# Mutating a nanobody against a PTS EIIB type-1 domain-containing protein

Target, a PTS EIIB type-1 domain-containing protein from Helcococcus: MFFELFGRKSIIEKINIADLVSSLGGKENILSHEICSSRIRITILKSSDFNEQMLKKCNLPGYSLPEDNKVHLIIGPDVSKFYEKLKCYI

Starting nanobody (numbered sequentially along the chain): QVQLVESGGGLVQAGDSLRLSCAASGRTFDSRIMGWFRQALGKEREFVAVINLSSGSTYYTDSVKGRFTISRDNAKNTVYLQMNSLKPEDTAVYYCAREKVERVGGEVIYTNDFYWGQGTQVTVSS

Predicted structure:
């Protein structure tokens, strides 16, 4: 069921951060994280533990995958507020 | 912009086969995902099948597994939906969909949004 929530507009306050962290393979799979502009750059340990379908179901504004072990989360103008919440789970 | 043109719909009897085509044009070179959705009268649009154009990986909703096959012709920017053993429950307008992808500078951004075709009617009589 890859597209169960397909077509929903992103509402950053409604994103389930626990599910987001799980999509990245859990907090132990997150090697580094940093805020950059309106984005959060994540480096993960095992790319095989990354679940892109679960990431899509989180309904982020967008994301990019510049390398197998790198996931860049596109958040927008509230990135600092979101990042403070994210850090509580990692 | 991306344009999607569906074809191949029609009226058939239960048990028949039908093949839908979707030709994509416009700015498509970064997009990985293309597929089919359908909308029956009085219902919400639902997922049917998708294909990753780079890897060839496919995924289907449960009600069509084993009966429908999605395929691609990358040279023609076209995807197909082979629909076998059609049932009256398959009656719907079938929409082609293509992943909306943004390129900002050299970075490719994947989104949860799609470009949509205008749809092609499939009617399966009992």
């Amino acid at each position: 069921m890859f597209f169960e929530l397909f077509g929903r507009k992103s509402i950053i306050e409604k994103i389930n951060i626990a599910d987001l962290v799980s999509s990245l393979g859990g907090k132990e799979n997150i090697l580094s994280h940093e805020i950059c502009s309106s984005r959060i750059r994540i480096t993960i340990l095992k790319s095989s533990d990354f679940n892109e379908q679960m990431l899509k179901k989180c309904n982020l504004p967008g994301y990019s995958l510049p390398e197998d072990n790198k996931v860049h989360l596109i958040i927008g103008p509230d990135v600092s507020k979101f990042y403070e919440k994210l850090k509580c789970y990692i | 912009q991306v344009q999607l043109v569906e074809s191949g719909g029609g009226l058939v009897q239960a048990g028949d086969s039908l093949r839908l085509s979707c030709a994509a044009s416009g700015r498509t070179f970064d997009s990985r995902i293309m597929g089919w959705f359908r909308q029956a009268l009085g219902k919400e649009r639902e997922f049917v099948a998708v294909i990753n154009l780079s890897s060839g990986s496919t995924y289907y909703t449960d009600s069509v597994k084993g009966r429908f096959t999605i395929s691609r012709d990358n040279a023609k920017n076209t995807v197909y939906l082979q629909m076998n053993s059609l049932k009256p429950e398959d009656t719907a307008v079938y929409y082609c969909a293509r992943e909306k992808v943004e390129r900002v500078g050299g970075e490719v951004i994947y989104t949860n949004d799609f470009y949509w075709g205008q749809g092609t009617q499939v009617t399966v009589s009992s």

All structures and binding effects described here were computed, not measured.

## Step 1: Val50Leu/Tyr59Trp/Tyr110Asp

With Val50Leu/Tyr59Trp/Tyr110Asp included, the binder was predicted to underperform the parent sequence, here the starting nanobody. Two CDR2 side chains grew, and a CDR3 ring gave way to a short acid. Neither design settled into a reliable pose, so contacts could not explain the decline. The mutations were dropped.

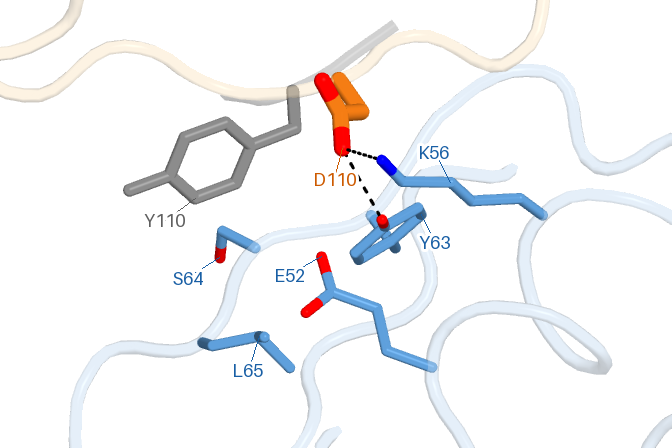
Tyr110Asp with target Glu52, Lys56, Tyr63, Ser64 and Leu65, showing the old side chain in gray, the new one in orange and target residues in blue. Dashes in these pictures mark polar contacts in a single prediction; the description keeps to bonds found in a majority of the models.

## Step 2: Glu107Gly

Versus the parent sequence, Glu107Gly was predicted to bind worse. Glycine removed a negative charge from CDR3 and allowed its backbone more freedom. The binding geometry was uncertain both before and after, leaving the cause open. Glu107 stayed.

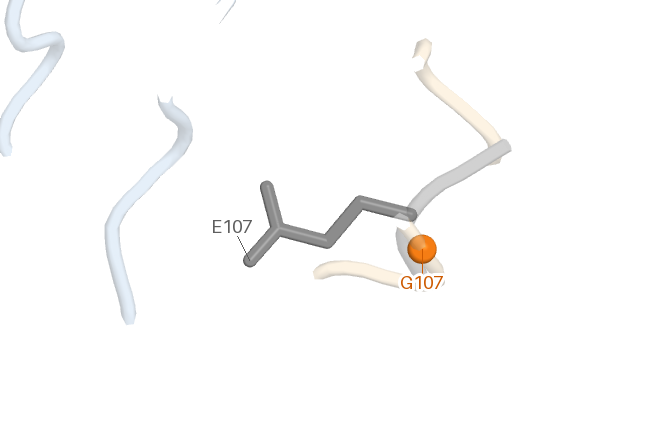
Glu107Gly, with the old binder laid onto the new pose and no target residue close enough to draw.

## Step 3: Phe114Ser

The Phe114Ser substitution greatly enhanced predicted affinity for the target. The nanobody now adopted a well-defined pose, with Ser114 of CDR3 resting against the target's Phe6. So small a contact seemed unlikely to account for the whole gain. Removing the bulky ring may instead have let CDR3 fit the target. This variant became the parent sequence.

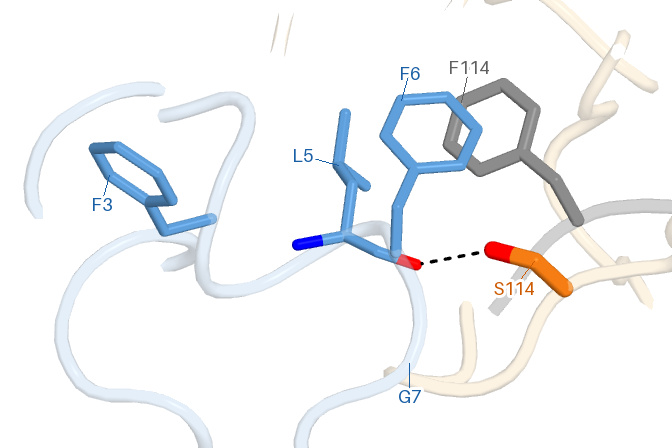
Phe114Ser with target Phe3, Leu5, Phe6 and Gly7.

## Step 4: Arg32His/Ile33Asn/Asp113Glu

The Arg32His/Ile33Asn/Asp113Glu mutant looked like a large step backward in the predictions. In CDR1, Arg32 had formed a salt bridge with target Glu52 and a hydrogen bond to target Tyr63, though it lay near the like charge of target Lys56. Ile33 had packed against target Phe6 and Lys56, while Asp113 in CDR3 had no consistent partner.

The mutant had no reliable pose and was discarded. Histidine is shorter than arginine and mostly neutral, and asparagine is polar, so the CDR1 mutations were plausible causes, although neither was tested alone.

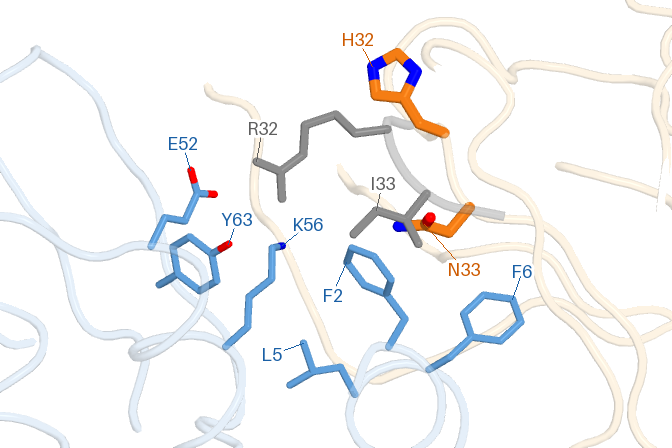
Ile33Asn and Arg32His with target Phe6, Glu52, Lys56 and Tyr63.

## Step 5: Phe29Ser/Glu99Gln

The Phe29Ser/Glu99Gln variant's modelled binding fell short of the parent sequence's. Position 29 in CDR1 made no lasting target contact in either form. In CDR3, Glu99 had formed a salt bridge with target Lys56, whereas neutral Gln99 packed against that lysine and hydrogen-bonded to target Tyr63.

The pose also moved. Binder Ile33 and Phe37 left target Phe6, with Ile33 reaching Gln53. Binder Asn112 traded a hydrogen bond to the target's Arg8 backbone for one to its Leu60 backbone, and settled against its Asn59. Losing the charge pair with Lys56, with nothing to replace it, may have outweighed these gains. The variant was not kept.

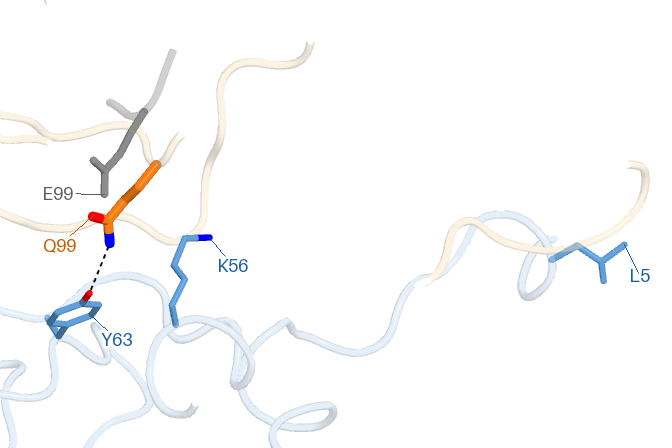
Glu99Gln with target Leu5, Lys56 and Tyr63.

## Step 6: Ile33Leu/Glu99Gln/Ser114Asp

With Ile33Leu/Glu99Gln/Ser114Asp included, the binder was predicted to outbind the parent sequence. Gln99 again gave up the salt bridge to target Lys56 while packing on it and hydrogen-bonding to target Tyr63. This time Asp114, no longer against target Phe6, supplied a replacement salt bridge. Leu33 packed on target Glu52 and Lys56, where isoleucine had touched Phe6 and Lys56.

As the pose shifted, binder Arg32 gained packing against target Glu52 and Leu65, and binder Val50 met target Gln53. Binder Phe37 left target Phe6, and binder Asn112 lost hydrogen bonds to target Asn59 and the Arg8 backbone. The comparison with step 5 suggested that Gln99 worked when another acid served Lys56, though Leu33 may also have helped. All three mutations were carried forward.

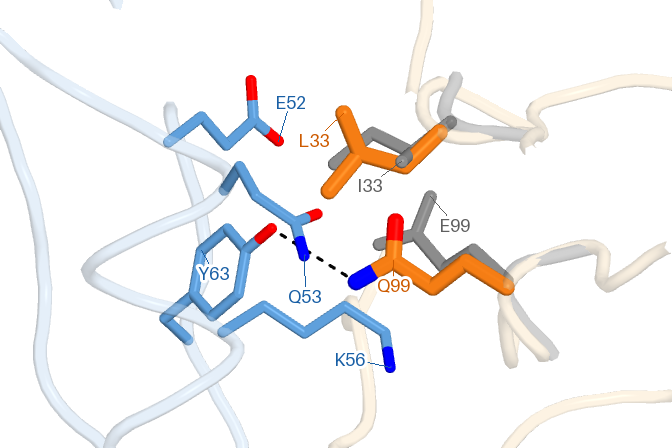
Ile33Leu and Glu99Gln with target Glu52, Gln53, Lys56 and Tyr63, the old binder laid onto the new pose.

## Step 7: Phe29Ser/Ser55Thr

Versus the parent sequence, Phe29Ser/Ser55Thr was predicted to bind better. Neither position 29 in CDR1 nor position 55 in CDR2 held a steady contact before or after, so the interface offered no explanation. An indirect effect on loop shape was possible. Both mutations were kept, including the Phe29Ser that had been part of a losing pair in step 5.

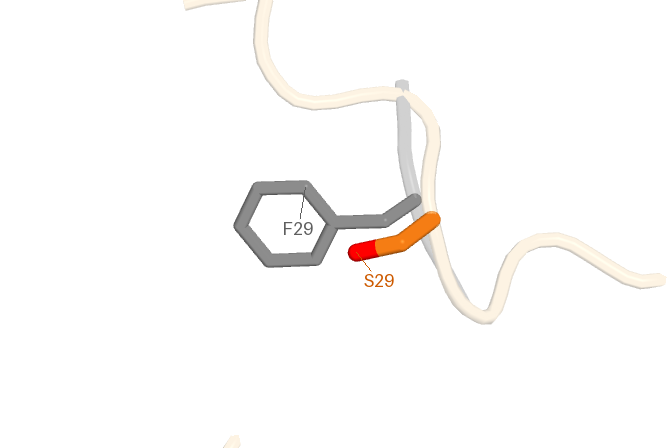
Phe29Ser, with no target residue close enough to draw.

## Step 8: Val108Leu/Ile109Tyr/Asn112Ser

The Val108Leu/Ile109Tyr/Asn112Ser substitutions sharply reduced predicted affinity. In the parent's CDR3, Val108 had only grazed target Tyr63 and Ser64, while Ile109 packed against Ile74 on a target strand. Asn112 had rested on target Asn59 and hydrogen-bonded to the target's Leu60 backbone. The variant lost its defined pose and was rejected. A large, polar-tipped tyrosine may have fitted poorly where two aliphatic side chains had met, but this step could not separate the mutations.

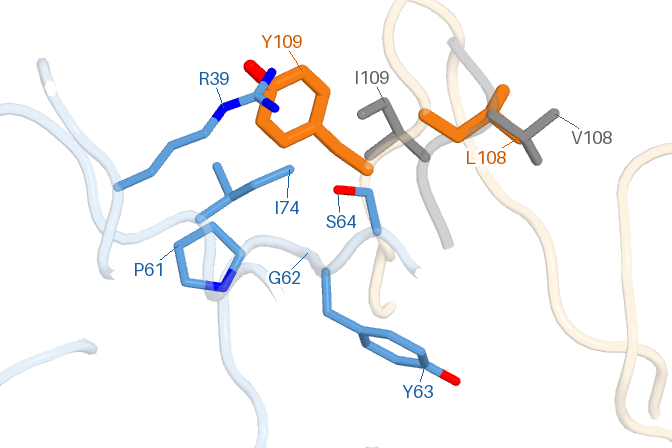
Ile109Tyr and Val108Leu with target Tyr63, Ser64 and Ile74, the variant laid onto the earlier design's pose.

## Step 9: Ile109Phe/Tyr110Met/Asn112Tyr

The Ile109Phe/Tyr110Met/Asn112Tyr mutant looked like a major setback in the modelling. Besides replacing Ile109 and Asn112 with rings, it removed Tyr110, which had packed along target Tyr63, Ser64 and Leu65 and made a backbone-to-backbone hydrogen bond with Tyr63. Methionine could in principle keep that bond, but lacks the flat packing surface. No dependable pose emerged, and any of the three mutations might have been responsible. The parent sequence stood.

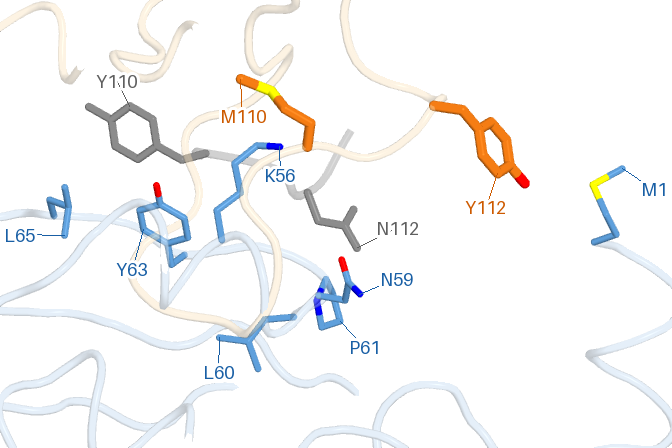
Asn112Tyr and Tyr110Met with target Asn59, Leu60, Tyr63 and Leu65, the variant laid onto the earlier design's pose.

## Step 10: Asn52Pro

The Asn52Pro variant's predicted binding fell far below that of the parent sequence. The binder's Asn52, in CDR2, had hydrogen-bonded to the target's Glu52. Proline cannot donate such a bond and made no stable contact. The pose shifted too, costing binder Arg32 its packing on target Glu52 and Leu65, and binder Tyr59 its packing on target Gln53. The missing bond, proline's rigid backbone, or both could have unsettled these neighbors. Asn52 was retained.

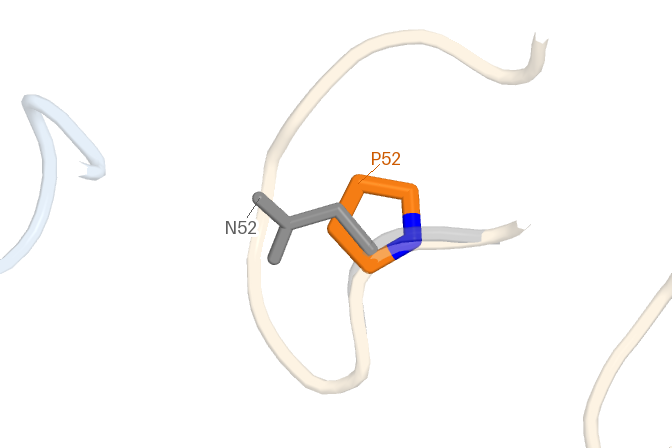
Asn52Pro, with the old binder laid onto the new pose and no target residue close enough to draw.

## Step 11: Leu33Val/Tyr59Trp

With Leu33Val/Tyr59Trp included, the binder was expected to underperform the parent sequence by a wide margin. Leu33 had lain against target Glu52 and Lys56, and binder Tyr59 against target Asn51 and Gln53. The variant could not be placed with confidence. Valine may have been too short, or tryptophan too bulky, for these spots along the target's helix. Neither mutation was adopted.

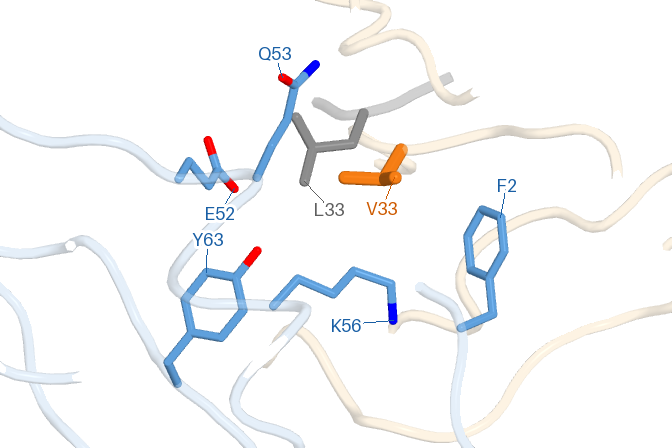
Leu33Val with target Glu52, Gln53, Lys56 and Tyr63.

## Step 12: Arg32Tyr/Gln99Asp/Asn112Asp

Versus the parent sequence, Arg32Tyr/Gln99Asp/Asn112Asp was predicted to bind much worse. Tyrosine could not reproduce Arg32's salt bridge with target Glu52. The aspartates replaced amides that had hydrogen-bonded to target Tyr63 (Gln99) and the target's Leu60 backbone (Asn112). Together the mutations made the binder considerably more negative, perhaps crowding acids around target Lys56, which binder Asp114 already served. The pose became uncertain and the set was dropped.

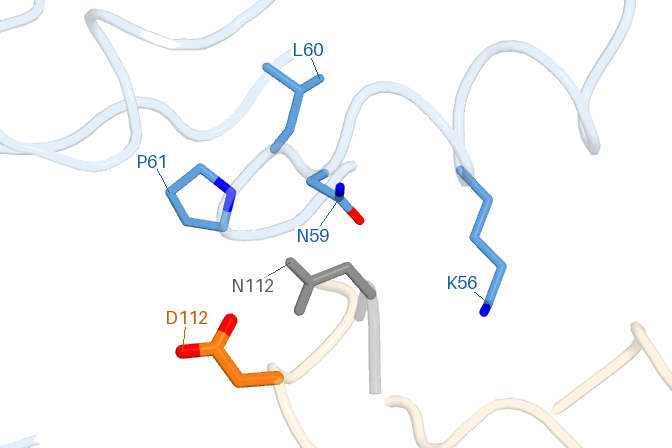
Asn112Asp with target Lys56, Asn59, Leu60 and Pro61, the variant laid onto the earlier design's pose.

## Step 13: Val108Leu/Asn112Ser/Asp113Lys

The Val108Leu/Asn112Ser/Asp113Lys substitutions enhanced predicted affinity. Leu108 brushed target Tyr63 and Ser64 as valine had, and position 113 stayed at the fringe of target Lys56 despite its reversed charge. Ser112 kept the packing on target Asn59 but lost the hydrogen bond to the Leu60 backbone. These contacts did not explain the gain, but they showed that this bond was dispensable here.

All three mutations entered the parent sequence. Two had also appeared in step 8, pointing to Ile109Tyr as the likely problem there, unless Lys113 had a compensating effect.

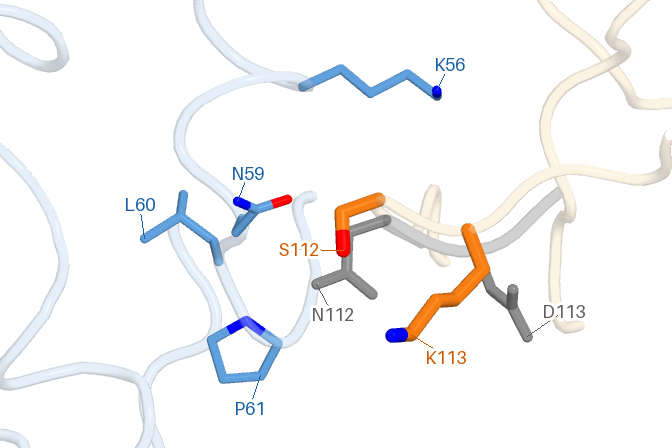
Asn112Ser and Asp113Lys with target Lys56, Asn59, Leu60 and Pro61.

## Step 14: Tyr59Asn/Glu107Ile

The Tyr59Asn/Glu107Ile mutant looked like a steep decline in predicted binding. Glu107 had formed a salt bridge with target Arg39 and both packed against and hydrogen-bonded to target Ser64. Isoleucine could make neither polar interaction, while asparagine at binder position 59 offered less surface to target Asn51 and Gln53. Either loss might explain why no reliable pose remained. The pair was rejected.

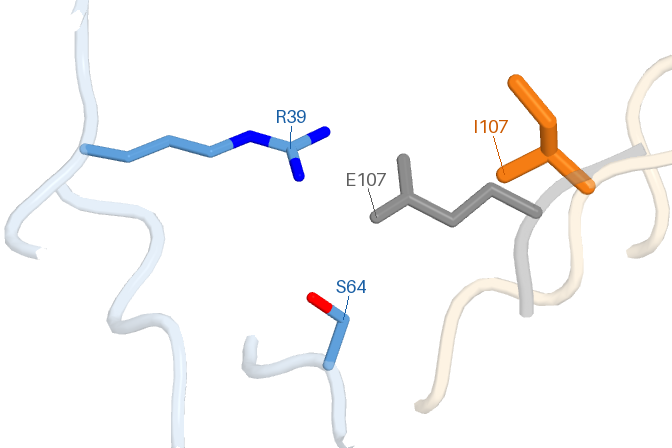
Glu107Ile with target Arg39 and Ser64, the variant laid onto the earlier design's pose.

## Step 15: Arg32Glu/Gln99Tyr/Glu107Gln

The Arg32Glu/Gln99Tyr/Glu107Gln variant's computed binding lagged far behind the parent sequence's. Glu32 put an acid where arginine had paired with target Glu52, and Gln107 removed the charge that had paired with target Arg39. Tyr99 added bulk where glutamine had fitted against target Lys56 and Tyr63. Forfeiting two salt bridges at once was a plausible reason for the loss of a defined pose. None of the mutations was kept.

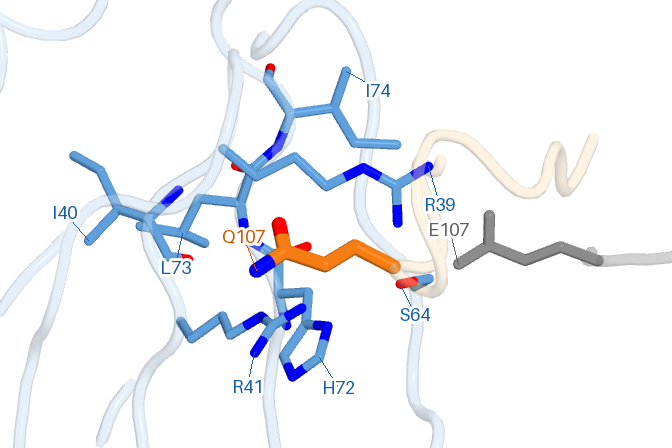
Glu107Gln with target Arg39, Ser64 and Ile74, the variant laid onto the earlier design's pose.

## Step 16: Val50Gln/Ser112Tyr

With Val50Gln/Ser112Tyr included, the binder was predicted to fall well short of the parent sequence. Two compact residues, Val50 against target Gln53 and Ser112 against target Asn59, were replaced by larger ones, and the modelled pose became unreliable. As in step 9, tyrosine may have been too big for position 112, though it was never tested alone. The parent sequence was unchanged.

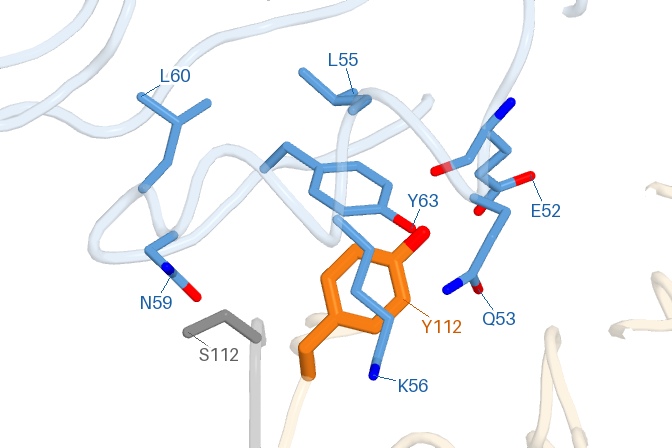
Ser112Tyr with target Lys56, Asn59, Leu60 and Tyr63, the variant laid onto the earlier design's pose.

## What the target wants from a binder

The best design came from step 13: QVQLVESGGGLVQAGDSLRLSCAASGRTSDSRLMGWFRQALGKEREFVAVINLSTGSTYYTDSVKGRFTISRDNAKNTVYLQMNSLKPEDTAVYYCARQKVERVGGELIYTSKDYWGQGTQVTVSS

It carried Phe29Ser/Ile33Leu/Ser55Thr/Glu99Gln/Val108Leu/Asn112Ser/Asp113Lys/Phe114Asp, had a confidently modelled interface, and was predicted to bind far better than the starting nanobody.

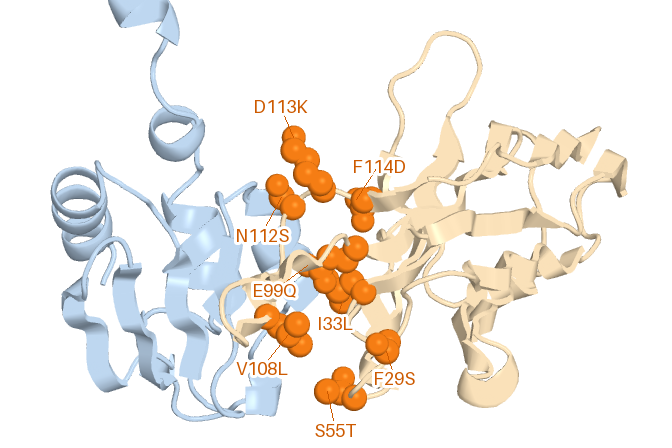
The final complex, with the target in pale blue, the binder in pale orange and side chains that differ from the start as orange spheres.

The predictions favored a complementary partner for each of three target charges: binder Arg32 for Glu52, Asp114 for Lys56, and Glu107 for Arg39. Neutral amides added hydrogen bonds, from binder Asn52 to target Glu52 and from binder Gln99 to target Tyr63.

Around the target's helix, they favored medium-sized aliphatic residues at binder positions 33 and 50, with Tyr59 and framework Phe47 also packing on target Gln53. Along the target's strands, CDR3 did well with aliphatic Ile109 against Ile74 and aromatic Tyr110 beside Tyr63, Ser64 and Leu65. A small polar residue at binder position 112 suited target Asn59.

The clearest things to avoid were phenylalanine at binder position 114, proline at 52 and, in the starting background, glycine at 107. Designs that put rings at 109 or 112, resized Tyr59, or stripped the charge from Arg32 or Glu107 also had weaker predicted binding, although that evidence came mostly from combined mutations.